# Reading a minibinder interface with an ArsR family regulator

The target was an ArsR family transcriptional regulator from Betaproteobacteria.

Target sequence: MDKSAVFSKTDDGREALTSRPPGLTPRLRSLLIMTDGKRTVAELDKMLGAEGAAGPLLEQLVAQGWVLVQGAPVVGAASVATGAVTGQAPAELDTLPPLVNDVWPFLDARRRVVRFINDQLGPMGETLAIRVESCRNATDLQAALPRIRDGLRNFKNSATVQQFDQEIAPHLPTA

Starting minibinder sequence: SEERMRERIRKIFAALMERIVDIEDEDDAIDVFEFLLQIYAADSSEEFKAEIYRMFMKKLREHNQ

Modelled complex:
Amino acid sequence: MDKSAVFSKTDDGREALTSRPPGLTPRLRSLLIMTDGKRTVAELDKMLGAEGAAGPLLEQLVAQGWVLVQGAPVVGAASVATGAVTGQAPAELDTLPPLVNDVWPFLDARRRVVRFINDQLGPMGETLAIRVESCRNATDLQAALPRIRDGLRNFKNSATVQQFDQEIAPHLPTA
Amino acid sequence: SEERMRERIRKIFAALMERIVDIEDEDDAIDVFEFLLQIYAADSSEEFKAEIYRMFMKKLREHNQ
């Protein structure tokens, strides 16, 4: 997704804000509201607090016909459609193979780390969770790992650190 | 401390409010604000979230007169 791209609402998008069709989840509706023809993808990422956060949501809005890219600098035929399915593991592959470094999208990874901290540390982890919530990309999240491990060790135990390193850390994006 | 965390979140939302109040429909602005509150303050107490919400409503009303 071009970070300098600007999206605007179609007539269907404007109507969807009022009619609230079933596919317009709260996340999609909020982004649709913010697509006013003035905000770039980069600005939307900043508002959402994570690099690359807006792109998937914008793609869904385009697919539904609710927004259009405005004044696109890229010819639509310029993208190579090779390997359109290469990034998709079969959805039925949750037959629990041995953990193969399946890397979560950044937003999912951040959310899972925050959830782990809250589950293990409760109120004592609030500062640590806020620090993780402020991460903007995989680089920030990776840089926070030593602090996360220290917090888990200090307020809980080394077994909790091992659990984090087994269940969470292998799935974190590297950038 | 919790007080420092709350102050940091207040600063984040002060900046976000500046970007949200330009939304012409008040209900839409509120909907976007509530969504962003879930992103940035999901683990904050309900009392603190209510404080931030009241700050936003005051700023929104001042912006719209």
């Amino acid at each position: 997704m071009d970070k300098s791209a600007v999206f605007s609402k179609t007539d269907d998008g404007r109507e969807a804000l009022t009619s609230r069709p079933p596919g317009l989840t709260p996340r999609l509706r909020s982004l649709l509201i913010m697509t006013d023809g003035k905000r770039t993808v980069a600005e939307l990422d900043k508002m959402l607090g994570a690099e690359g956060a807006a792109g998937p949501l914008l793609e869904q809005l385009v697919a539904q016909g609710w927004v259009l890219v405005q004044g696109a600098p890229v010819v639509g035929a310029a993208s190579v459609a090779t390997g359109a399915v290469t990034g998709q593991a079969p959805a039925e592959l949750d037959t629990l193979p041995p953990l193969v470094n399946d890397v979560w999208p950044f937003l999912d990874a951040r959310r899972r780390v925050v959830r782990f901290i809250n589950d293990q540390l409760g109120p004592m982890g609030e500062t640590l969770a806020i620090r993780v919530e402020s991460c903007r990309n995989a680089t920030d999240l990776q840089a926070a790992l030593p602090r996360i491990r220290d917090g888990l060790r200090n307020f809980k135990n080394s077994a909790t650190v091992q659990q984090f390193d087994q269940e969470i850390a292998p799935h974190l994006p590297t950038a | 401390s919790e007080e420092r965390m709350r102050e940091r979140i207040r600063k984040i939302f002060a900046a976000l409010m500046e970007r949200i109040v330009d939304i012409e429909d008040e209900d839409d602005a509120i909907d976007v604000f509530e969504f962003l509150l879930q992103i940035y303050a999901a683990d904050s107490s309900e009392e603190f979230k209510a404080e931030i919400y009241r700050m936003f409503m005051k700023k929104l009303r001042e912006h719209n007169q």

Nothing here was measured in an experiment: all structures and binding effects are computational predictions.

## The binder's first helix

In the opening round, L16Y in the binder's first helix made the modelled interface deteriorate sharply. L16 had rested against target M47, whereas the tyrosine variant could not be placed reliably on the target. The larger ring and its polar hydroxyl may have been a poor fit for a spot suited to leucine.

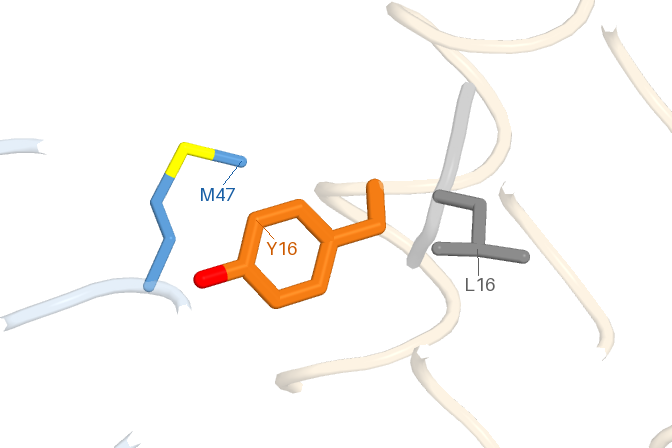
L16Y beside target M47, with the old side chain in gray, the new one in orange and the target's residue in blue. Each close-up shows one of several predicted models, with close polar atoms joined by dashes; the text counts only contacts that most of the models share.

The swap E2R, near the start of the same helix, left computed binding about level. Neither side chain made a lasting contact with the target, which probably explains why reversing the charge mattered so little. E2 was retained.

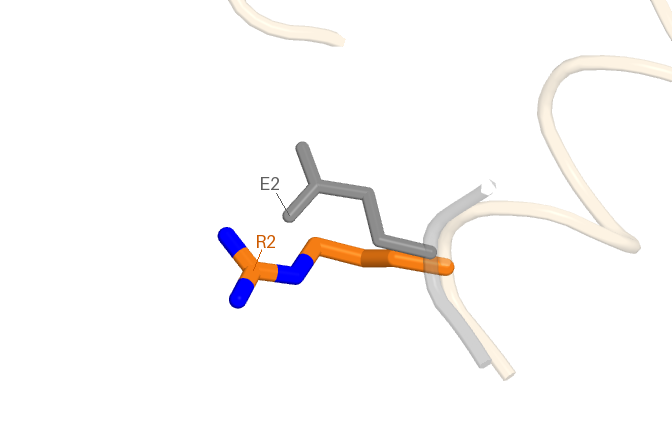
E2R, with the old binder laid onto the new pose and no target residue close enough to draw.

## The middle of the second helix and the neighbouring third

F35N, in the binder's second helix, was predicted to destabilize the complex. F35 had lain against target R27, S30 and L48, and with asparagine there the binder's placement became uncertain. A small polar amide presumably could not replace that nonpolar packing.

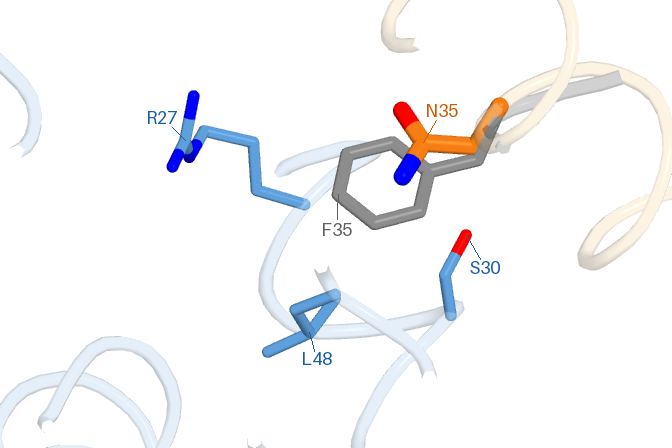
F35N, with the variant laid onto the earlier design's pose beside target R27, S30 and L48.

One position earlier, E34G sent computed binding up. E34 had had no consistent partner, and G34 only grazed target N154 and F155, but the binder shifted on the target. Binder I30 now met target T127 and F155, and binder F33 also reached F155, while binder L36 left target M47. Glycine usually costs a helix some stability, yet removing the side chain seems to have let its neighbours settle onto the target. This variant became the best design so far.

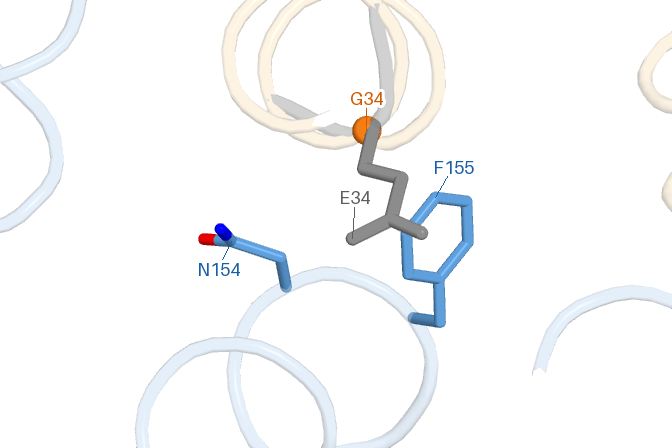
E34G near target N154 and F155, with the old binder laid onto the new pose.

On that background, R54H in the binder's third helix made no appreciable difference to the modelled interface. R54 had only brushed target P123, and histidine found no regular partner, so there was apparently little to lose. The swap was not kept.

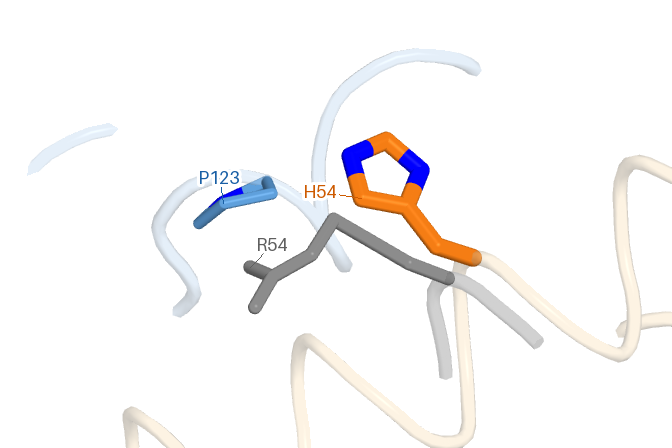
R54H, shown with target P123.

Back in the second helix, computed binding went down with G34Q. Glutamine gave up glycine's light touch on target N154 and F155 without forming a stable contact of its own. The binder moved, its D27 lost salt bridges to target R131 and R147, and its I30 parted from target T127. Since glutamine is neutral, side-chain bulk looked a likelier obstacle here than the original glutamate's charge.

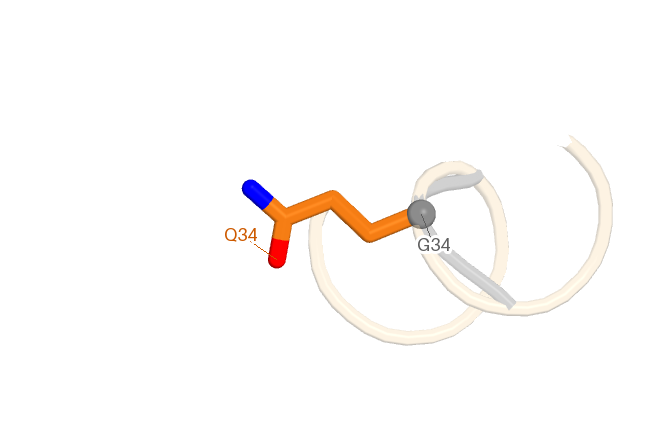
G34Q, with the old binder laid onto the new pose and no target residue within drawing range.

## Along the second helix and the loop before it

The modelled interface improved with Y40H, further along the binder's second helix. Y40 had hydrogen-bonded to the backbone of target M47 and G49 and leaned on G49. Histidine kept only the bond to M47, but binder L36 regained its packing against that residue. A smaller ring that could still reach the backbone may have allowed a closer fit nearby. H40 joined G34 in the best design so far.

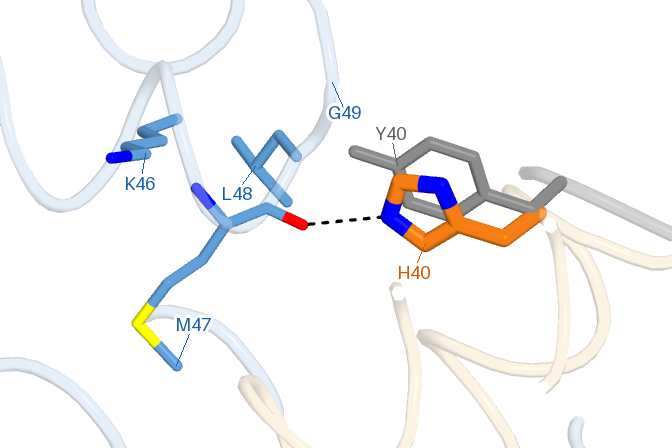
Y40H alongside target K46, M47, L48 and G49.

I23M, in the loop between the binder's first two helices, was predicted to destabilize the complex severely. Both side chains lay against target I33, but the swap cost the salt bridge from binder D22 to target R39 and the contact of binder V32 with target S30. Branched isoleucine may have held the loop better than flexible methionine, although the contacts alone did not explain so large a drop.

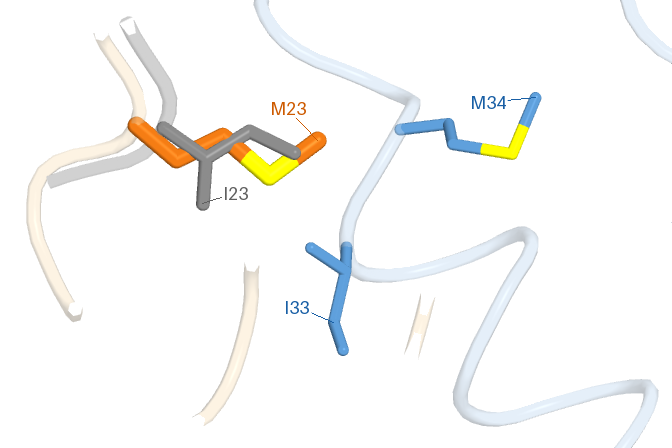
I23M next to target I33 and M34.

The next round brought F35V to the second helix, and computed binding rose. Phenylalanine had contacted target R27, S30, M34 and L48; valine kept R27 and S30 and exchanged the others for P26 and N154. Binder I39 also reached target R27. Binder D31 lost its salt bridge to target R20 and gained a hydrogen bond to target N154, while coming near the like charge of target D150. A compact nonpolar side chain plausibly seated the helix better. V35 was carried forward with G34 and H40.

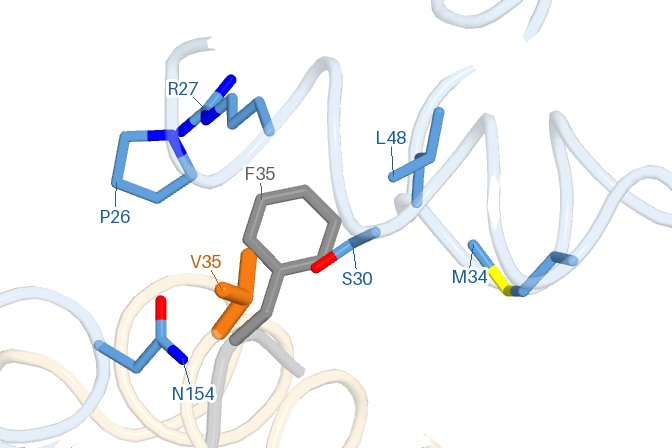
F35V among target P26, R27, S30, M34, L48 and N154.

With the loop swap D22A, the predicted stability of the complex was essentially unchanged. A salt bridge to target R39 gave way to a glancing contact with it. Such charge pairs often add little when water competes for both partners, which may have applied here. D22 stayed.

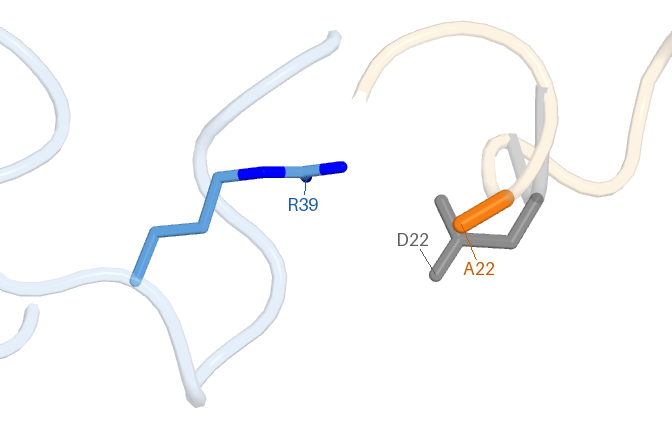
D22A, shown with target R39.

Computed binding fell steeply after I30N in the second helix. Isoleucine had spanned target T127 and F155, whereas asparagine touched only F155. Binder F33 also lost target F155, and binder Y53 and R61 both lost target E126. The spread of these losses suggested that a hydrophobic residue at binder position 30 supported this whole side of the interface.

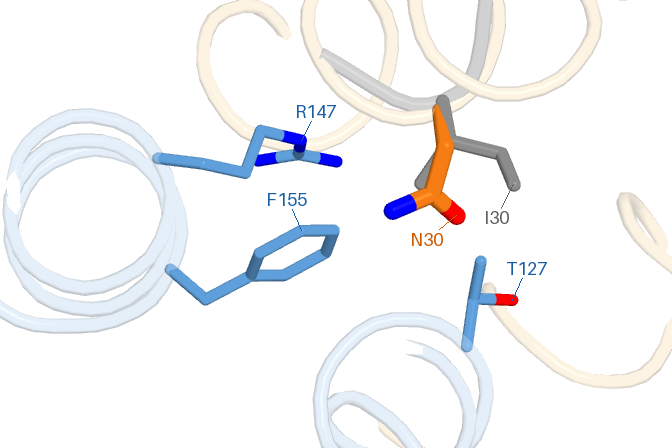
I30N with target T127, R147 and F155.

The adjacent swap, D31H, left the modelled interface about as good as before. Aspartate had formed salt bridges to target R29 and R147 and a hydrogen bond to N154, while sitting near the negative D150. Histidine instead nestled against target P26, R29, S30 and I33, hydrogen-bonded to the P26 backbone, and bonded to N154 through its own backbone. Elsewhere, binder D27 and F33 lost packing against target R147 and F155 respectively, and binder R19 was no longer near the like-charged target K46. Gains and losses appeared to cancel, and D31 remained.

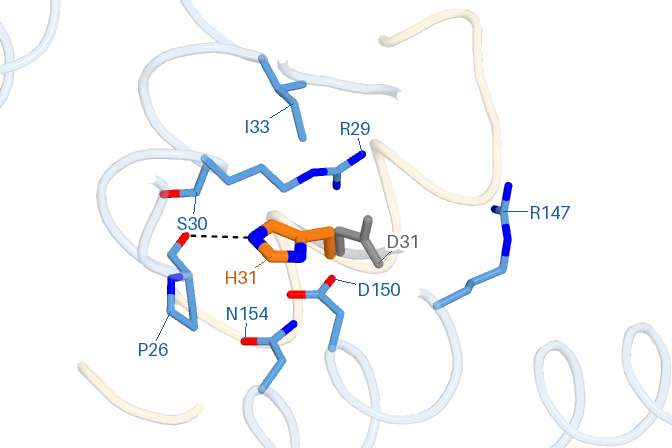
D31H surrounded by target P26, R29, S30, I33, R147, D150 and N154.

## Around target M47

R19W, in the binder's first helix, caused the modelled interface to deteriorate. Arginine had made a salt bridge to target E43, a backbone hydrogen bond to R39 and a contact with M47, though it lay near the positive K46. Tryptophan covered target R39, E43 and M47 but made neither polar bond. This charged patch seemed to prefer polar pairing to extra aromatic surface.

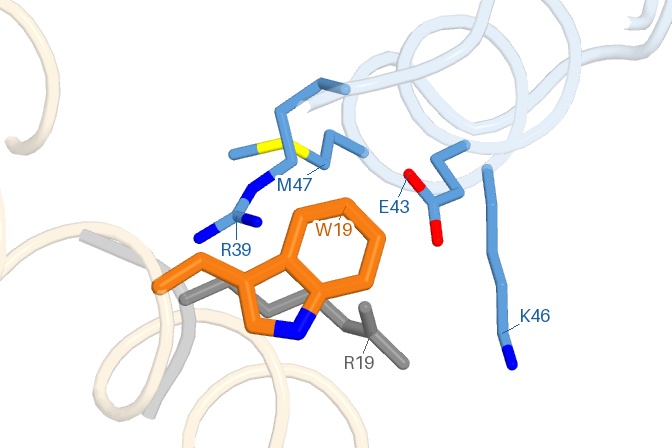
R19W facing target R39, E43, K46 and M47.

In the second helix, H40T lowered computed binding. The hydrogen bond to the backbone of target M47 disappeared, and threonine found no steady replacement. Binder D22 also lost its salt bridge to target R39, and binder I39 came away from target L48. Threonine can donate a hydrogen bond, but it was probably too short to reach where tyrosine and histidine had.

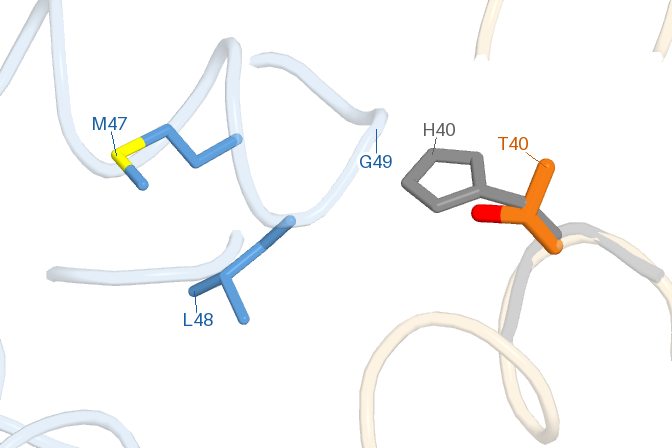
H40T near target M47, L48 and G49.

## The faces of the second and third helices

A large destabilization of the complex was predicted for G34W in the second helix. Where glycine had skimmed target N154 and F155, tryptophan pressed against F155. Binder I30, however, lost that same partner, and binder D31 lost its hydrogen bond to target N154 while also moving clear of target D150. As with glutamate and glutamine, the likely problem was lack of room.

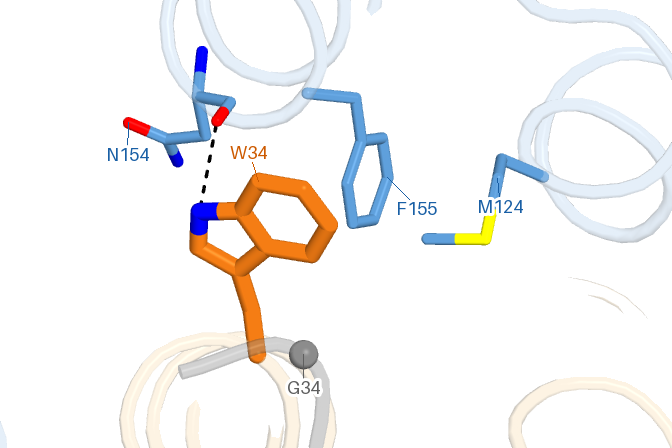
G34W with target M124, N154 and F155.

Computed binding held steady through R54K in the third helix. Lysine kept the charge but dropped the faint contact with target P123. Like histidine earlier, it suggested that this position contributed little, and it was not adopted.

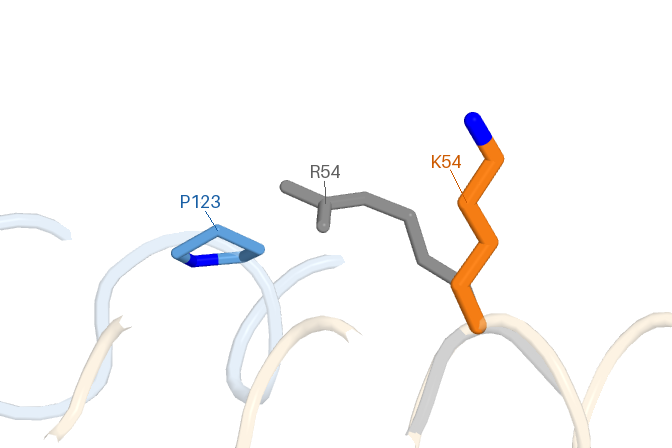
R54K, shown with target P123.

R61A, near the end of the third helix, also had little effect on the modelled interface. Alanine removed a salt bridge to target E126 and put nothing in its place, so that pair appeared dispensable. The best design so far kept R61.

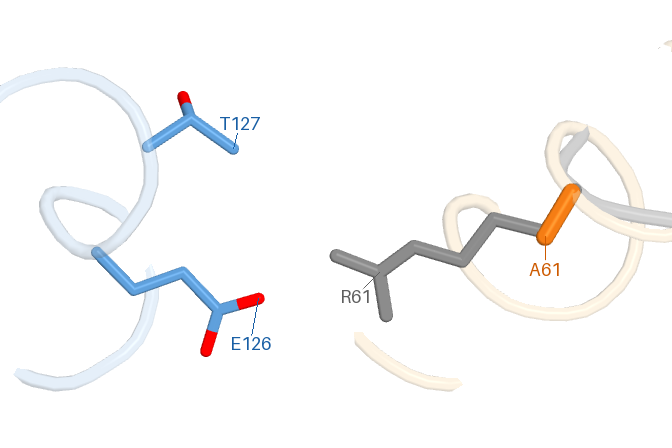
R61A beside target E126 and T127.

With V35I in the second helix, computed binding went down dramatically. Isoleucine preserved valine's contacts with target P26, S30 and N154 but lost R27. Its extra methyl group may have been awkward in a snug site. Size alone was an incomplete explanation, since the larger phenylalanine had been accommodated earlier, and the contacts left the scale of the loss unexplained.

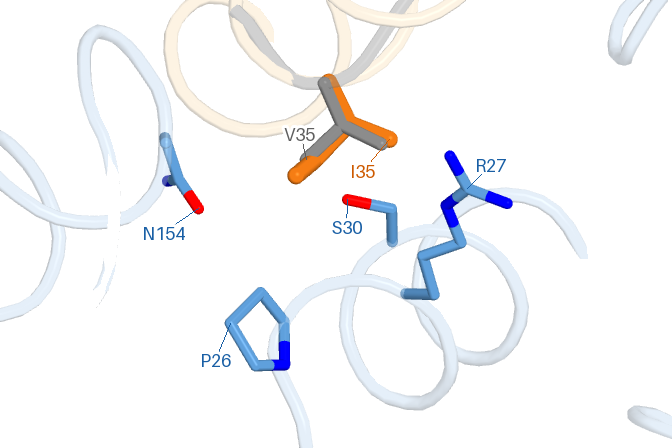
V35I among target P26, R27, S30 and N154.

## The interface as a whole

The best design overall carried E34G/F35V/Y40H. Its computed binding was far above that of the starting design, and its interface was predicted with confidence.

Final sequence: SEERMRERIRKIFAALMERIVDIEDEDDAIDVFGVLLQIHAADSSEEFKAEIYRMFMKKLREHNQ

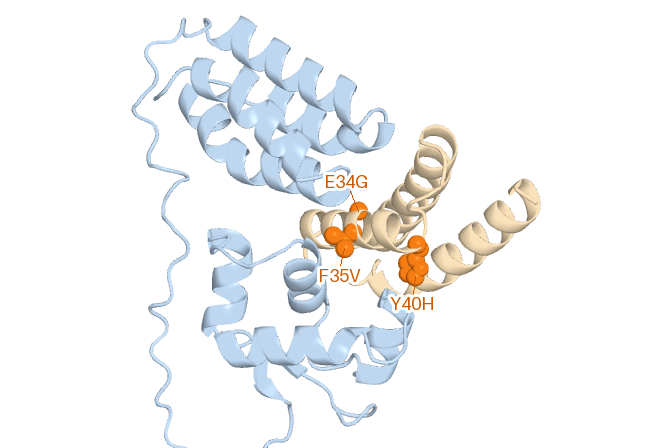
The whole final complex, with the target in pale blue, the binder in pale orange and the changes E34G/F35V/Y40H as orange spheres.

The predictions favored an interface carried by the binder's second helix, with nonpolar side chains of the appropriate shape. Binder I30 lay on target T127 and F155, V35 fitted against target P26, R27, S30 and N154, and glycine at 34 apparently made room for close packing. At binder position 40, histidine was preferred, being smaller than tyrosine yet able to reach the backbone of target M47. Outside that helix, the models favored leucine at 16 against target M47, isoleucine at 23 against target I33, and arginine at 19 paired with target E43. Binder F33, L37, Q38 and Y53 also gathered around target F155, though none of them was varied.

Binder positions 2, 22, 31, 54 and 61 tolerated the swaps tried, even where a salt bridge was lost. The predictions argued against long or bulky side chains at 34, polar asparagine at 30 or 35, a short side chain at 40, and large aromatics at 16 or 19. They also discouraged treating hydrophobic residues as interchangeable, since the seemingly mild I23M and V35I were among the most damaging swaps in the models.